# Designing a nanobody against a clostridial ATP synthase subunit

The target is the ATP synthase F1 complex delta/epsilon subunit N-terminal domain-containing protein from Clostridia.

Target sequence: MKSFRLLVVTPEGVKYDGEAVQLSVRASGGSMSVEANHIPLITALESGKCRIYKDEGNFTEAECSGGLLSVGKDQVRVLCSFFTFK

Starting nanobody sequence: QVQLVESGGGLVQPGGSLRLSCAASGFTFSDSWMTWVRQAPGKGPEWIAVIRRSGREIRTDSTKGRFTISRDNAKNTLYLQMTSLKPEDTALYYCAKLRYDEDSFEIQYRGPGTQVTVSS

In silico complex, binder last:
């Protein structure tokens, strides 16, 4: 699977900076997944669970506050107020 | 020297409105992404809204659409229009300049904040 850089930040600093093959989040229109080569997008996030996939069968789950998702060409960025790994 | 100076805070009754201002200097304001962050007593900081250099805003779900971020590039000023204020909106509000480039997405500079207190 192709990877992308995922950057998760809070007002206090960086909570995650690494490669991922998929990010699952709660957006304002419902749950969504982001993979490599996703079209550019900036949207609001709702509070909820977030899953960071490092490969097909491997993910880390976190609780993410509401915030912002920014999908760029080679990277995905999340701004949230808190981000707590489970 | 980068400076961000907030104003417009104060004591307001529930249901009231306030407009916060943030005067910016020491950088090219019109090229920057800007944000408002608040921190209530005993809580961590919370994103309120982000505004891109284009002027298009993105709000977080924390305010449920009651707060509007805006900018006036001719005056190098960022605004937060707050309406339908509630006691849980009581916090120190700061503006911040975001660095948004291929390598980062982070608060680069922030001001000292202005206190908003919502109480009857």
């Amino acid at each position: 699977m192709k990877s992308f850089r995922l950057l998760v930040v809070t007002p206090e600093g960086v909570k995650y900076d690494g490669e991922a093959v998929q990010l699952s989040v709660r957006a304002s229109g419902g749950s969504m997944s982001v993979e490599a080569n996703h079209i550019p997008l900036i949207t609001a996030l709702e509070s909820g669970k977030c899953r960071i996939y490092k490969d097909e069968g491997n993910f880390t789950e976190a609780e993410c506050s509401g915030g912002l998702l920014s999908v760029g060409k080679d990277q995905v960025r999340v701004l949230c107020s808190f981000f707590t790994f489970k | 020297q980068v400076q961000l100076v907030e104003s417009g805070g104060g004591l307001v009754q529930p249901g009231g409105s306030l407009r916060l201002s943030c005067a910016a200097s020491g950088f090219t304001f019109s090229d920057s992404w800007m944000t408002w962050v608040r921190q209530a007593p005993g809580k961590g900081p919370e994103w309120i809204a982000v505004i891109r250099r284009s002027g298009r805003e993105i709000r977080t779900d924390s305010t449920k659409g009651r707060f509007t971020i805006s900018r006036d590039n001719a005056k190098n000023t960022l605004y937060l229009q707050m309406t339908s204020l509630k006691p849980e909106d009581t916090a120190l509000y700061y503006c911040a300049k975001l660095r948004y480039d291929e390598d980062s997405f982070e608060i680069q500079y922030r001001g000292p904040g202005t206190q908003v207190t919502v109480s009857s």

All structures and changes in binding described here are computed predictions, not measurements.

## Variant 1: Leu98Phe and Asp101Gln

With Leu98Phe and Asp101Gln in CDR3, the nanobody is predicted to bind worse than the starting design, which is retained. Originally, binder Leu98 only grazes target Leu79, while binder Asp101 forms a backbone hydrogen bond to target Arg77. The variant has no reliable bound structure, so crowding by the ring or loss of a negative charge near the arginine remains conjecture.

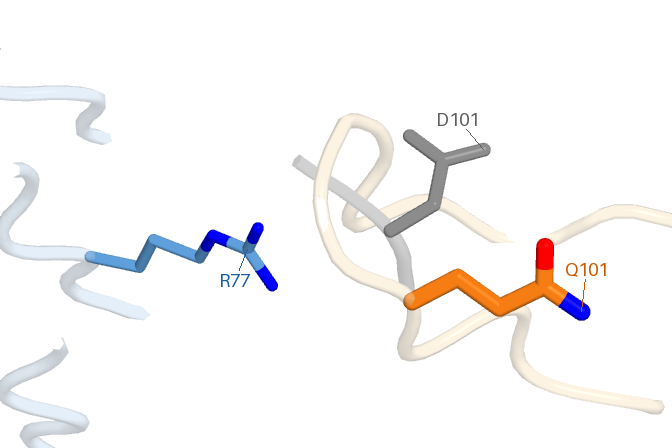
Asp101Gln beside target Arg77, with the old side chain in gray, the new one in orange and the target in blue. Dashes in these pictures mark polar contacts in a single prediction; a bond that most other predictions lack is treated as absent in the text.

## Variant 2: Phe105His and Ile107Met

The CDR3 pair Phe105His and Ile107Met ranks lower than the start. Binder Phe105 originally rests against target Leu68, Arg77 and Leu79, and binder Ile107 against target Pro11. The new contacts are uncertain. Polar histidine may suit the leucines poorly, although flexible methionine could also be responsible.

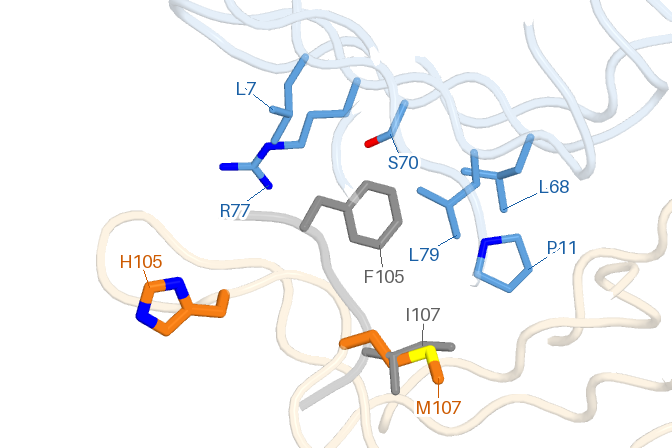
Phe105His and Ile107Met laid onto the earlier pose, near target Pro11, Leu68, Arg77 and Leu79.

## Variant 3: Tyr100Ala, Phe105Tyr and Ile107Val

Together, Tyr100Ala, Phe105Tyr and Ile107Val are predicted to be roughly neutral and are not kept. Alanine gives up the hydrogen bonds from binder Tyr100 to target Ser70 and Arg77, but the new Tyr105 bonds to that serine, perhaps compensating. The shorter Val107 hardly reaches target Pro11. Elsewhere, binder Glu106 gains contact with target Val14, while binder Trp33 leaves target Ile42.

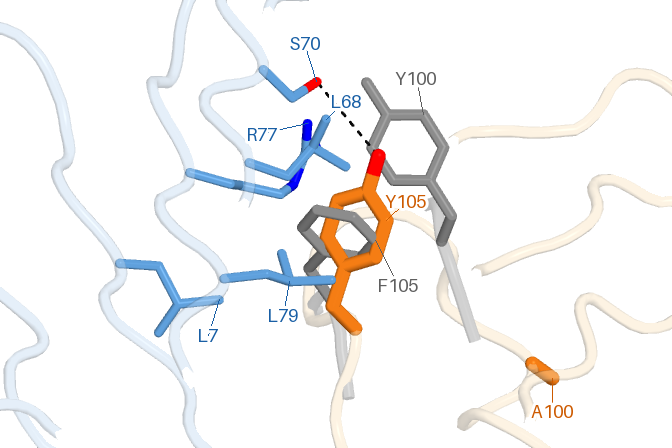
Phe105Tyr and Tyr100Ala with target Leu68, Ser70, Arg77 and Leu79.

## Variant 4: Val50Gly, Asp101Pro and Phe105His

For Val50Gly, Asp101Pro and Phe105His, the predicted effect is negative. Glycine removes the CDR2 side chain that lay against target Leu68, proline restricts a backbone that bonded to target Arg77, and histidine again replaces a hydrophobic ring. Any of these could matter, and there is no dependable model of the complex to separate them.

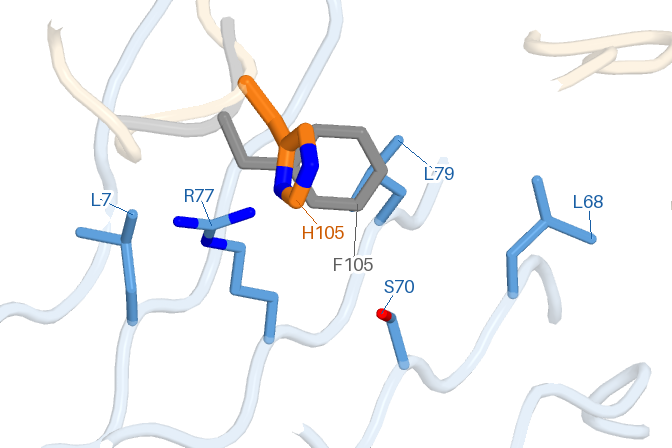
Phe105His among target Leu68, Ser70, Arg77 and Leu79.

## Variant 5: Tyr100Phe, Asp101Glu and Glu102Asp

Combining Tyr100Phe, Asp101Glu and Glu102Asp is predicted to be deleterious. In the starting CDR3, Tyr100 hydrogen-bonds to target Ser70 and Arg77, and the backbone just after it engages target Gln75 and Arg77. Removing the hydroxyl and resizing the acidic side chains may disturb this network even though charge is conserved, but the variant's placement is unclear.

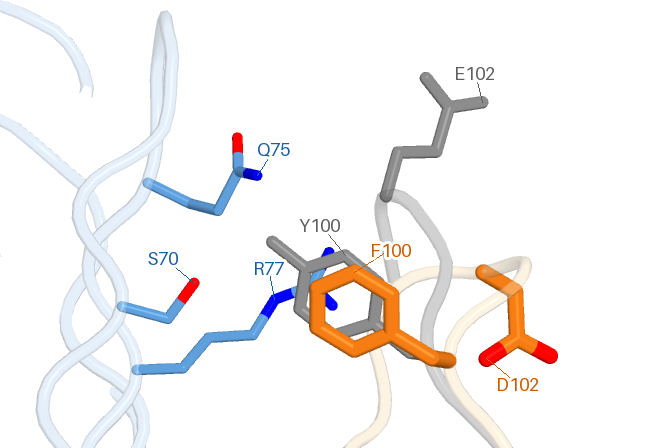
Tyr100Phe and Glu102Asp near target Ser70, Gln75 and Arg77.

## Variant 6: Trp33Tyr, Tyr100Phe and Asp103Glu

The variant carrying Trp33Tyr, Tyr100Phe and Asp103Glu ranks lower than the start. It shrinks the CDR1 ring that meets target Ile42, again removes the binder's Tyr100 hydroxyl, and lengthens a residue whose backbone bonds to target Arg5. Without a trustworthy pose, the cause stays open.

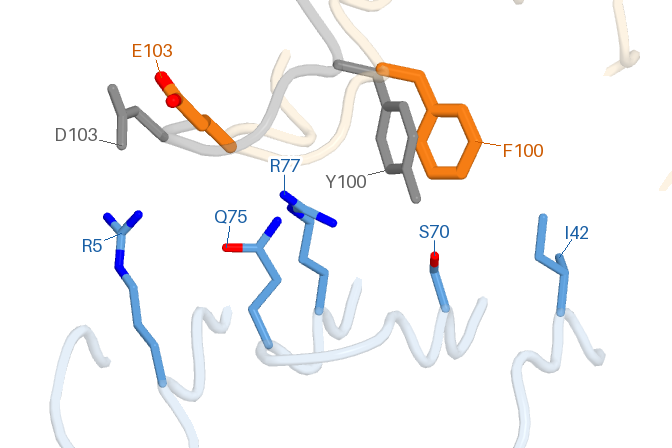
Asp103Glu and Tyr100Phe with target Arg5, Ser70, Gln75 and Arg77.

## Variant 7: Asp101Asn, Glu102Ile and Phe105Tyr

Asp101Asn, Glu102Ile and Phe105Tyr leave predicted binding about unchanged, so the starting design stays. Binder Asn101 loses the backbone bond to target Arg77, whereas Ile102 keeps its own but lets go of target Gln75. Binder Asp103 gains a backbone bond to that arginine, and Tyr105 takes over from Tyr100 at target Ser70. The loop appears to exchange contacts with little net effect.

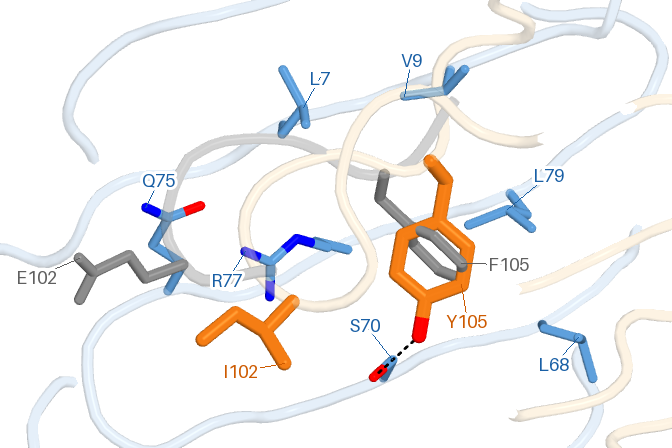
Phe105Tyr and Glu102Ile beside target Ser70, Gln75, Arg77 and Leu79.

## Variant 8: Asp101Met, Ser104Asn and Ile107Leu

Introducing Asp101Met, Ser104Asn and Ile107Leu into CDR3 has a negative predicted effect. The mutations remove a charge near target Arg77, enlarge a residue that skims target Leu7 and Arg77, and shift the side-chain branching against target Pro11. No convincing complex emerges, so contacts cannot explain the result.

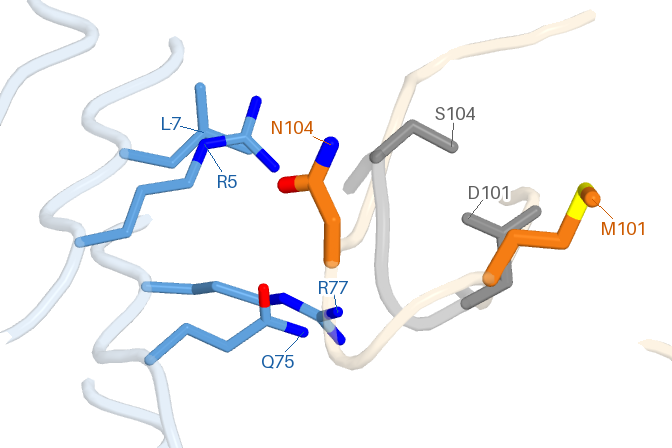
Ser104Asn and Asp101Met laid onto the earlier pose, with target Arg5, Leu7, Gln75 and Arg77.

## Variant 9: Val50Ile, Asp103Tyr and Phe105Thr

With Val50Ile, Asp103Tyr and Phe105Thr, the nanobody ranks about level with the start and does not replace it. Binder Ile50 preserves the contact with target Leu68, while Tyr103 loses the backbone bond to target Arg5. Binder Thr105 still touches target Leu79 and now hydrogen-bonds to target Arg77. In this combination, at least, position 105 does not seem to need a ring.

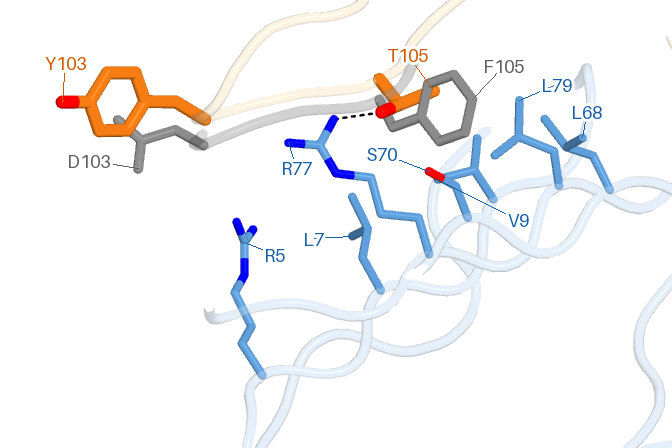
Phe105Thr and Asp103Tyr near target Arg5, Leu68, Arg77 and Leu79.

## Variant 10: Arg52Trp, Ile58Leu and Asp101Lys

Arg52Trp, Ile58Leu and Asp101Lys give a nanobody predicted to bind worse. In the starting CDR2, Arg52 brushes target Ile42, and Ile58 sits against target Ile42, Ala44 and Leu68. The new arrangement is uncertain. Bulky tryptophan or reshaped branching might fit this patch poorly, or the CDR3 lysine might repel target Arg77.

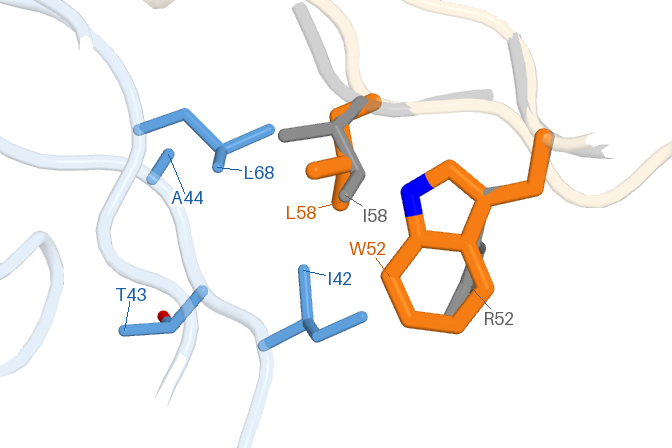
Ile58Leu and Arg52Trp laid onto the earlier pose, by target Ile42, Thr43, Ala44 and Leu68.

## Variant 11: Arg52Leu and Ile58Phe

The CDR2 pair Arg52Leu and Ile58Phe ranks far higher than the start and gives the best design so far. Binder Phe58 keeps the contacts with target Ile42, Ala44 and Leu68 and extends to target Thr43. Binder Leu52, like the arginine before it, only grazes target Ile42. New hydrogen bonds link binder Arg56 to the backbone of target Ile42, and binder Asp61 to target Ser47.

A broad ring plausibly covers this largely nonpolar surface more fully than isoleucine does. However, leucine also removes a charge beside the patch, so neither mutation can be credited alone.

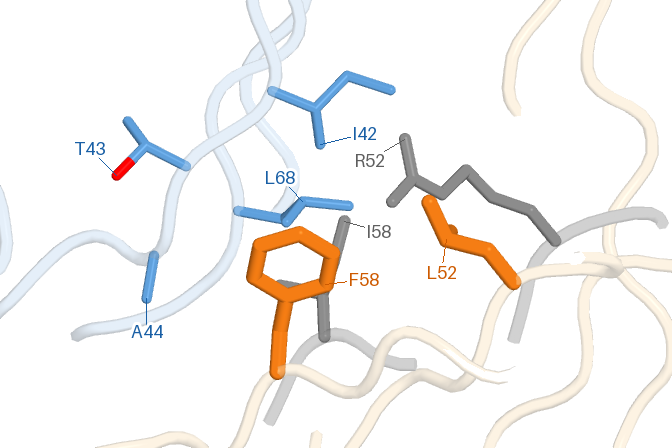
Ile58Phe and Arg52Leu by target Ile42, Thr43, Ala44 and Leu68.

## Variant 12: Arg56Met, Asp103Trp and Phe105Trp

Added to that design, Arg56Met, Asp103Trp and Phe105Trp are predicted to be strongly deleterious and are dropped. Methionine's side chain cannot reproduce the bond from binder Arg56 to the backbone of target Ile42. The tryptophans may also crowd CDR3, where Phe105 lay against target Val9, Arg77 and Leu79. Both ideas are tentative because the variant cannot be placed reliably.

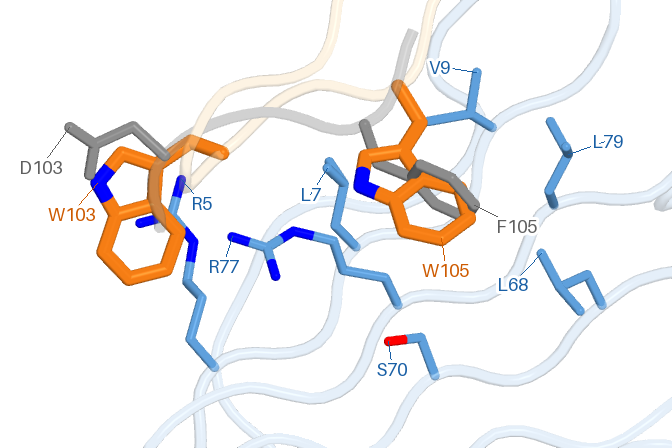
Phe105Trp and Asp103Trp with target Arg5, Val9, Arg77 and Leu79.

## Variant 13: Leu98His, Tyr100Leu and Asp103Tyr

With Leu98His, Tyr100Leu and Asp103Tyr, the nanobody is predicted to bind worse than the best design so far. Binder His98 stays at the margin of target Leu79, Leu100 loses hold of target Ser70 and Arg77, and Tyr103 meets target Gln75. In the framework, Trp47 gains target Gly67 but loses target Thr10, Pro11 and its bond to the Cys80 backbone. This indirect disruption may contribute to the decline.

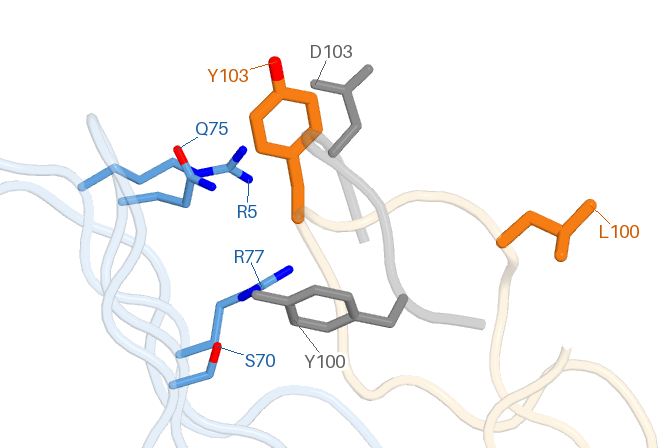
Asp103Tyr and Tyr100Leu near target Arg5, Ser70, Gln75 and Arg77.

## Variant 14: Arg53Gly, Ser54Asn and Phe105Leu

The predicted effect of Arg53Gly, Ser54Asn and Phe105Leu is positive, and all three are carried forward. Neither CDR2 position touches the target steadily, before or after. Binder Leu105 keeps contact with target Arg77 and Leu79 but not Val9, and binder Tyr100 withdraws from target Ser70. Leucine is chemically suited to packing against another leucine, but these contacts do not explain the gain.

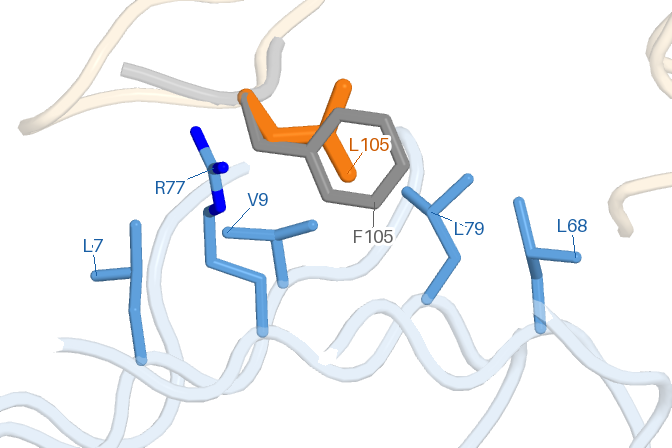
Phe105Leu among target Val9, Leu68, Arg77 and Leu79.

## Variant 15: Met34Asn, Tyr100Gln and Gln108His

Met34Asn in CDR1, with Tyr100Gln and Gln108His in CDR3, is predicted to be beneficial, and this variant becomes the best design so far. None of these positions holds a steady target contact in either design. Elsewhere, binder Trp33 gains target Leu68 and binder Glu106 gains target Val14, while CDR3 backbone bonds to target Arg5 and Arg77 disappear. The benefit may be indirect, perhaps through loop shape.

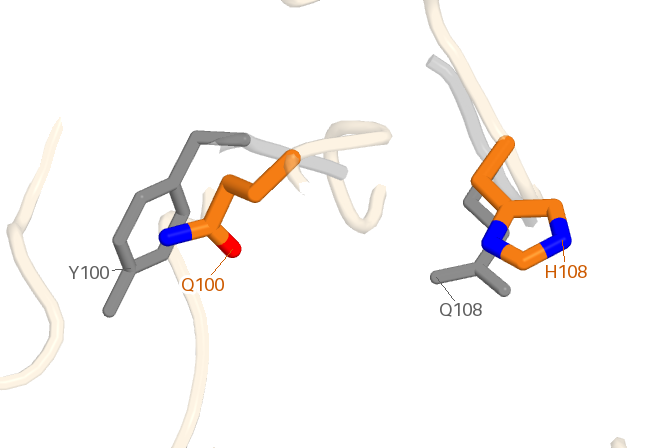
Tyr100Gln and Gln108His, with no target residue close enough to be drawn.

## Variant 16: Arg59Gly and Leu105Tyr

The variant with Arg59Gly and Leu105Tyr ranks far lower than the best design so far and is set aside. Binder position 59 in CDR2 has no lasting target contact either way. Binder Tyr105 retains target Arg77 and Leu79 and adds Ser70, so the contacts do not account for the drop. Because tyrosine was tolerated here in variants 3 and 7, glycine may be loosening CDR2, or the ring may fit this later design poorly.

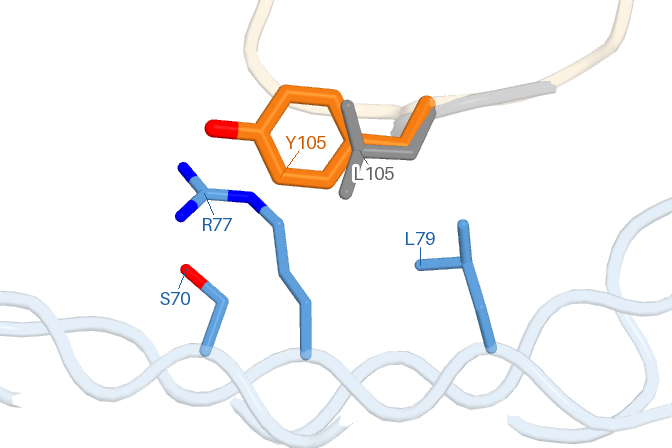
Leu105Tyr beside target Ser70, Arg77 and Leu79.

## Variant 17: Arg56Phe, Phe58Lys and Ile107Tyr

Arg56Phe, Phe58Lys and Ile107Tyr have a strongly negative predicted effect and are not adopted. Binder Phe56 loses the bond to the backbone of target Ile42. Binder Lys58 still reaches target Thr43, Ala44 and Leu68, but both it and Trp33 lose target Ile42. Binder Tyr107 spreads from target Pro11 onto Val9, Thr10 and Leu79, while binder Trp47 loses target Thr10 and Pro11. Charge on a nonpolar patch and competition with the framework are both plausible costs.

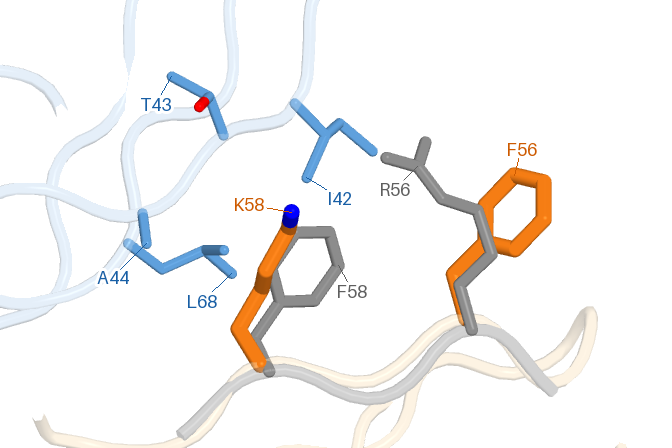
Phe58Lys and Arg56Phe by target Ile42, Thr43, Ala44 and Leu68.

## What this target wants from a binder

Variant 15 is the best design overall and is predicted to bind far better than the start. It carries Met34Asn, Arg52Leu, Arg53Gly, Ser54Asn, Ile58Phe, Tyr100Gln, Phe105Leu and Gln108His.

Final nanobody sequence: QVQLVESGGGLVQPGGSLRLSCAASGFTFSDSWNTWVRQAPGKGPEWIAVILGNGREFRTDSTKGRFTISRDNAKNTLYLQMTSLKPEDTALYYCAKLRQDEDSLEIHYRGPGTQVTVSS

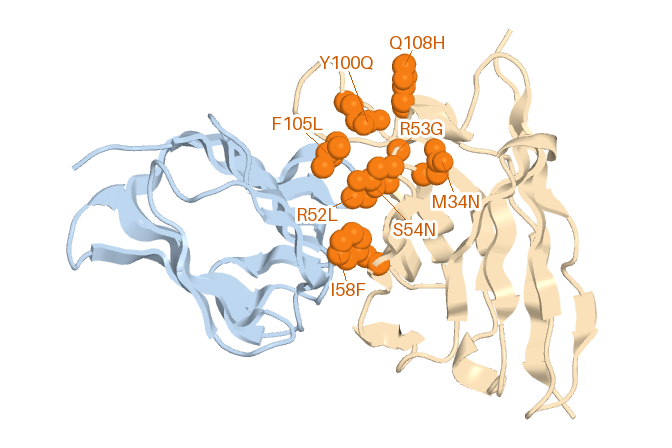
The final complex, with the target pale blue, the binder pale orange and side chains that differ from the start as orange spheres.

The predictions favor hydrophobic coverage of target Ile42, Thr43, Ala44 and Leu68. The binder supplies it through aromatic Phe58 and Trp33 and aliphatic Leu52, supported by hydrogen bonds from Arg56 to the target Ile42 backbone and from Asp61 to target Ser47.

The framework also carries much of the modelled interface, although no variant tests it directly. Binder Trp47 spans target Thr10, Pro11 and Leu79 through Ser81, while nonpolar Val37 and Pro45 join CDR3's Ile107 around target Pro11. Elsewhere in CDR3, the favored design places a medium-sized hydrophobic residue, Leu105, against target Arg77 and Leu79, and Glu106 against target Val14. The starting hydrogen bonds from binder positions 100 to 103 appear dispensable in this setting.

Since every variant combines mutations, the cautions are provisional. The predictions argue against placing a charge at binder position 58, removing the hydrogen-bond donor at 56, using histidine or tryptophan at 105, pairing Gly59 with Tyr105, and making CDR3 changes that draw Trp47 away from target Thr10 and Pro11.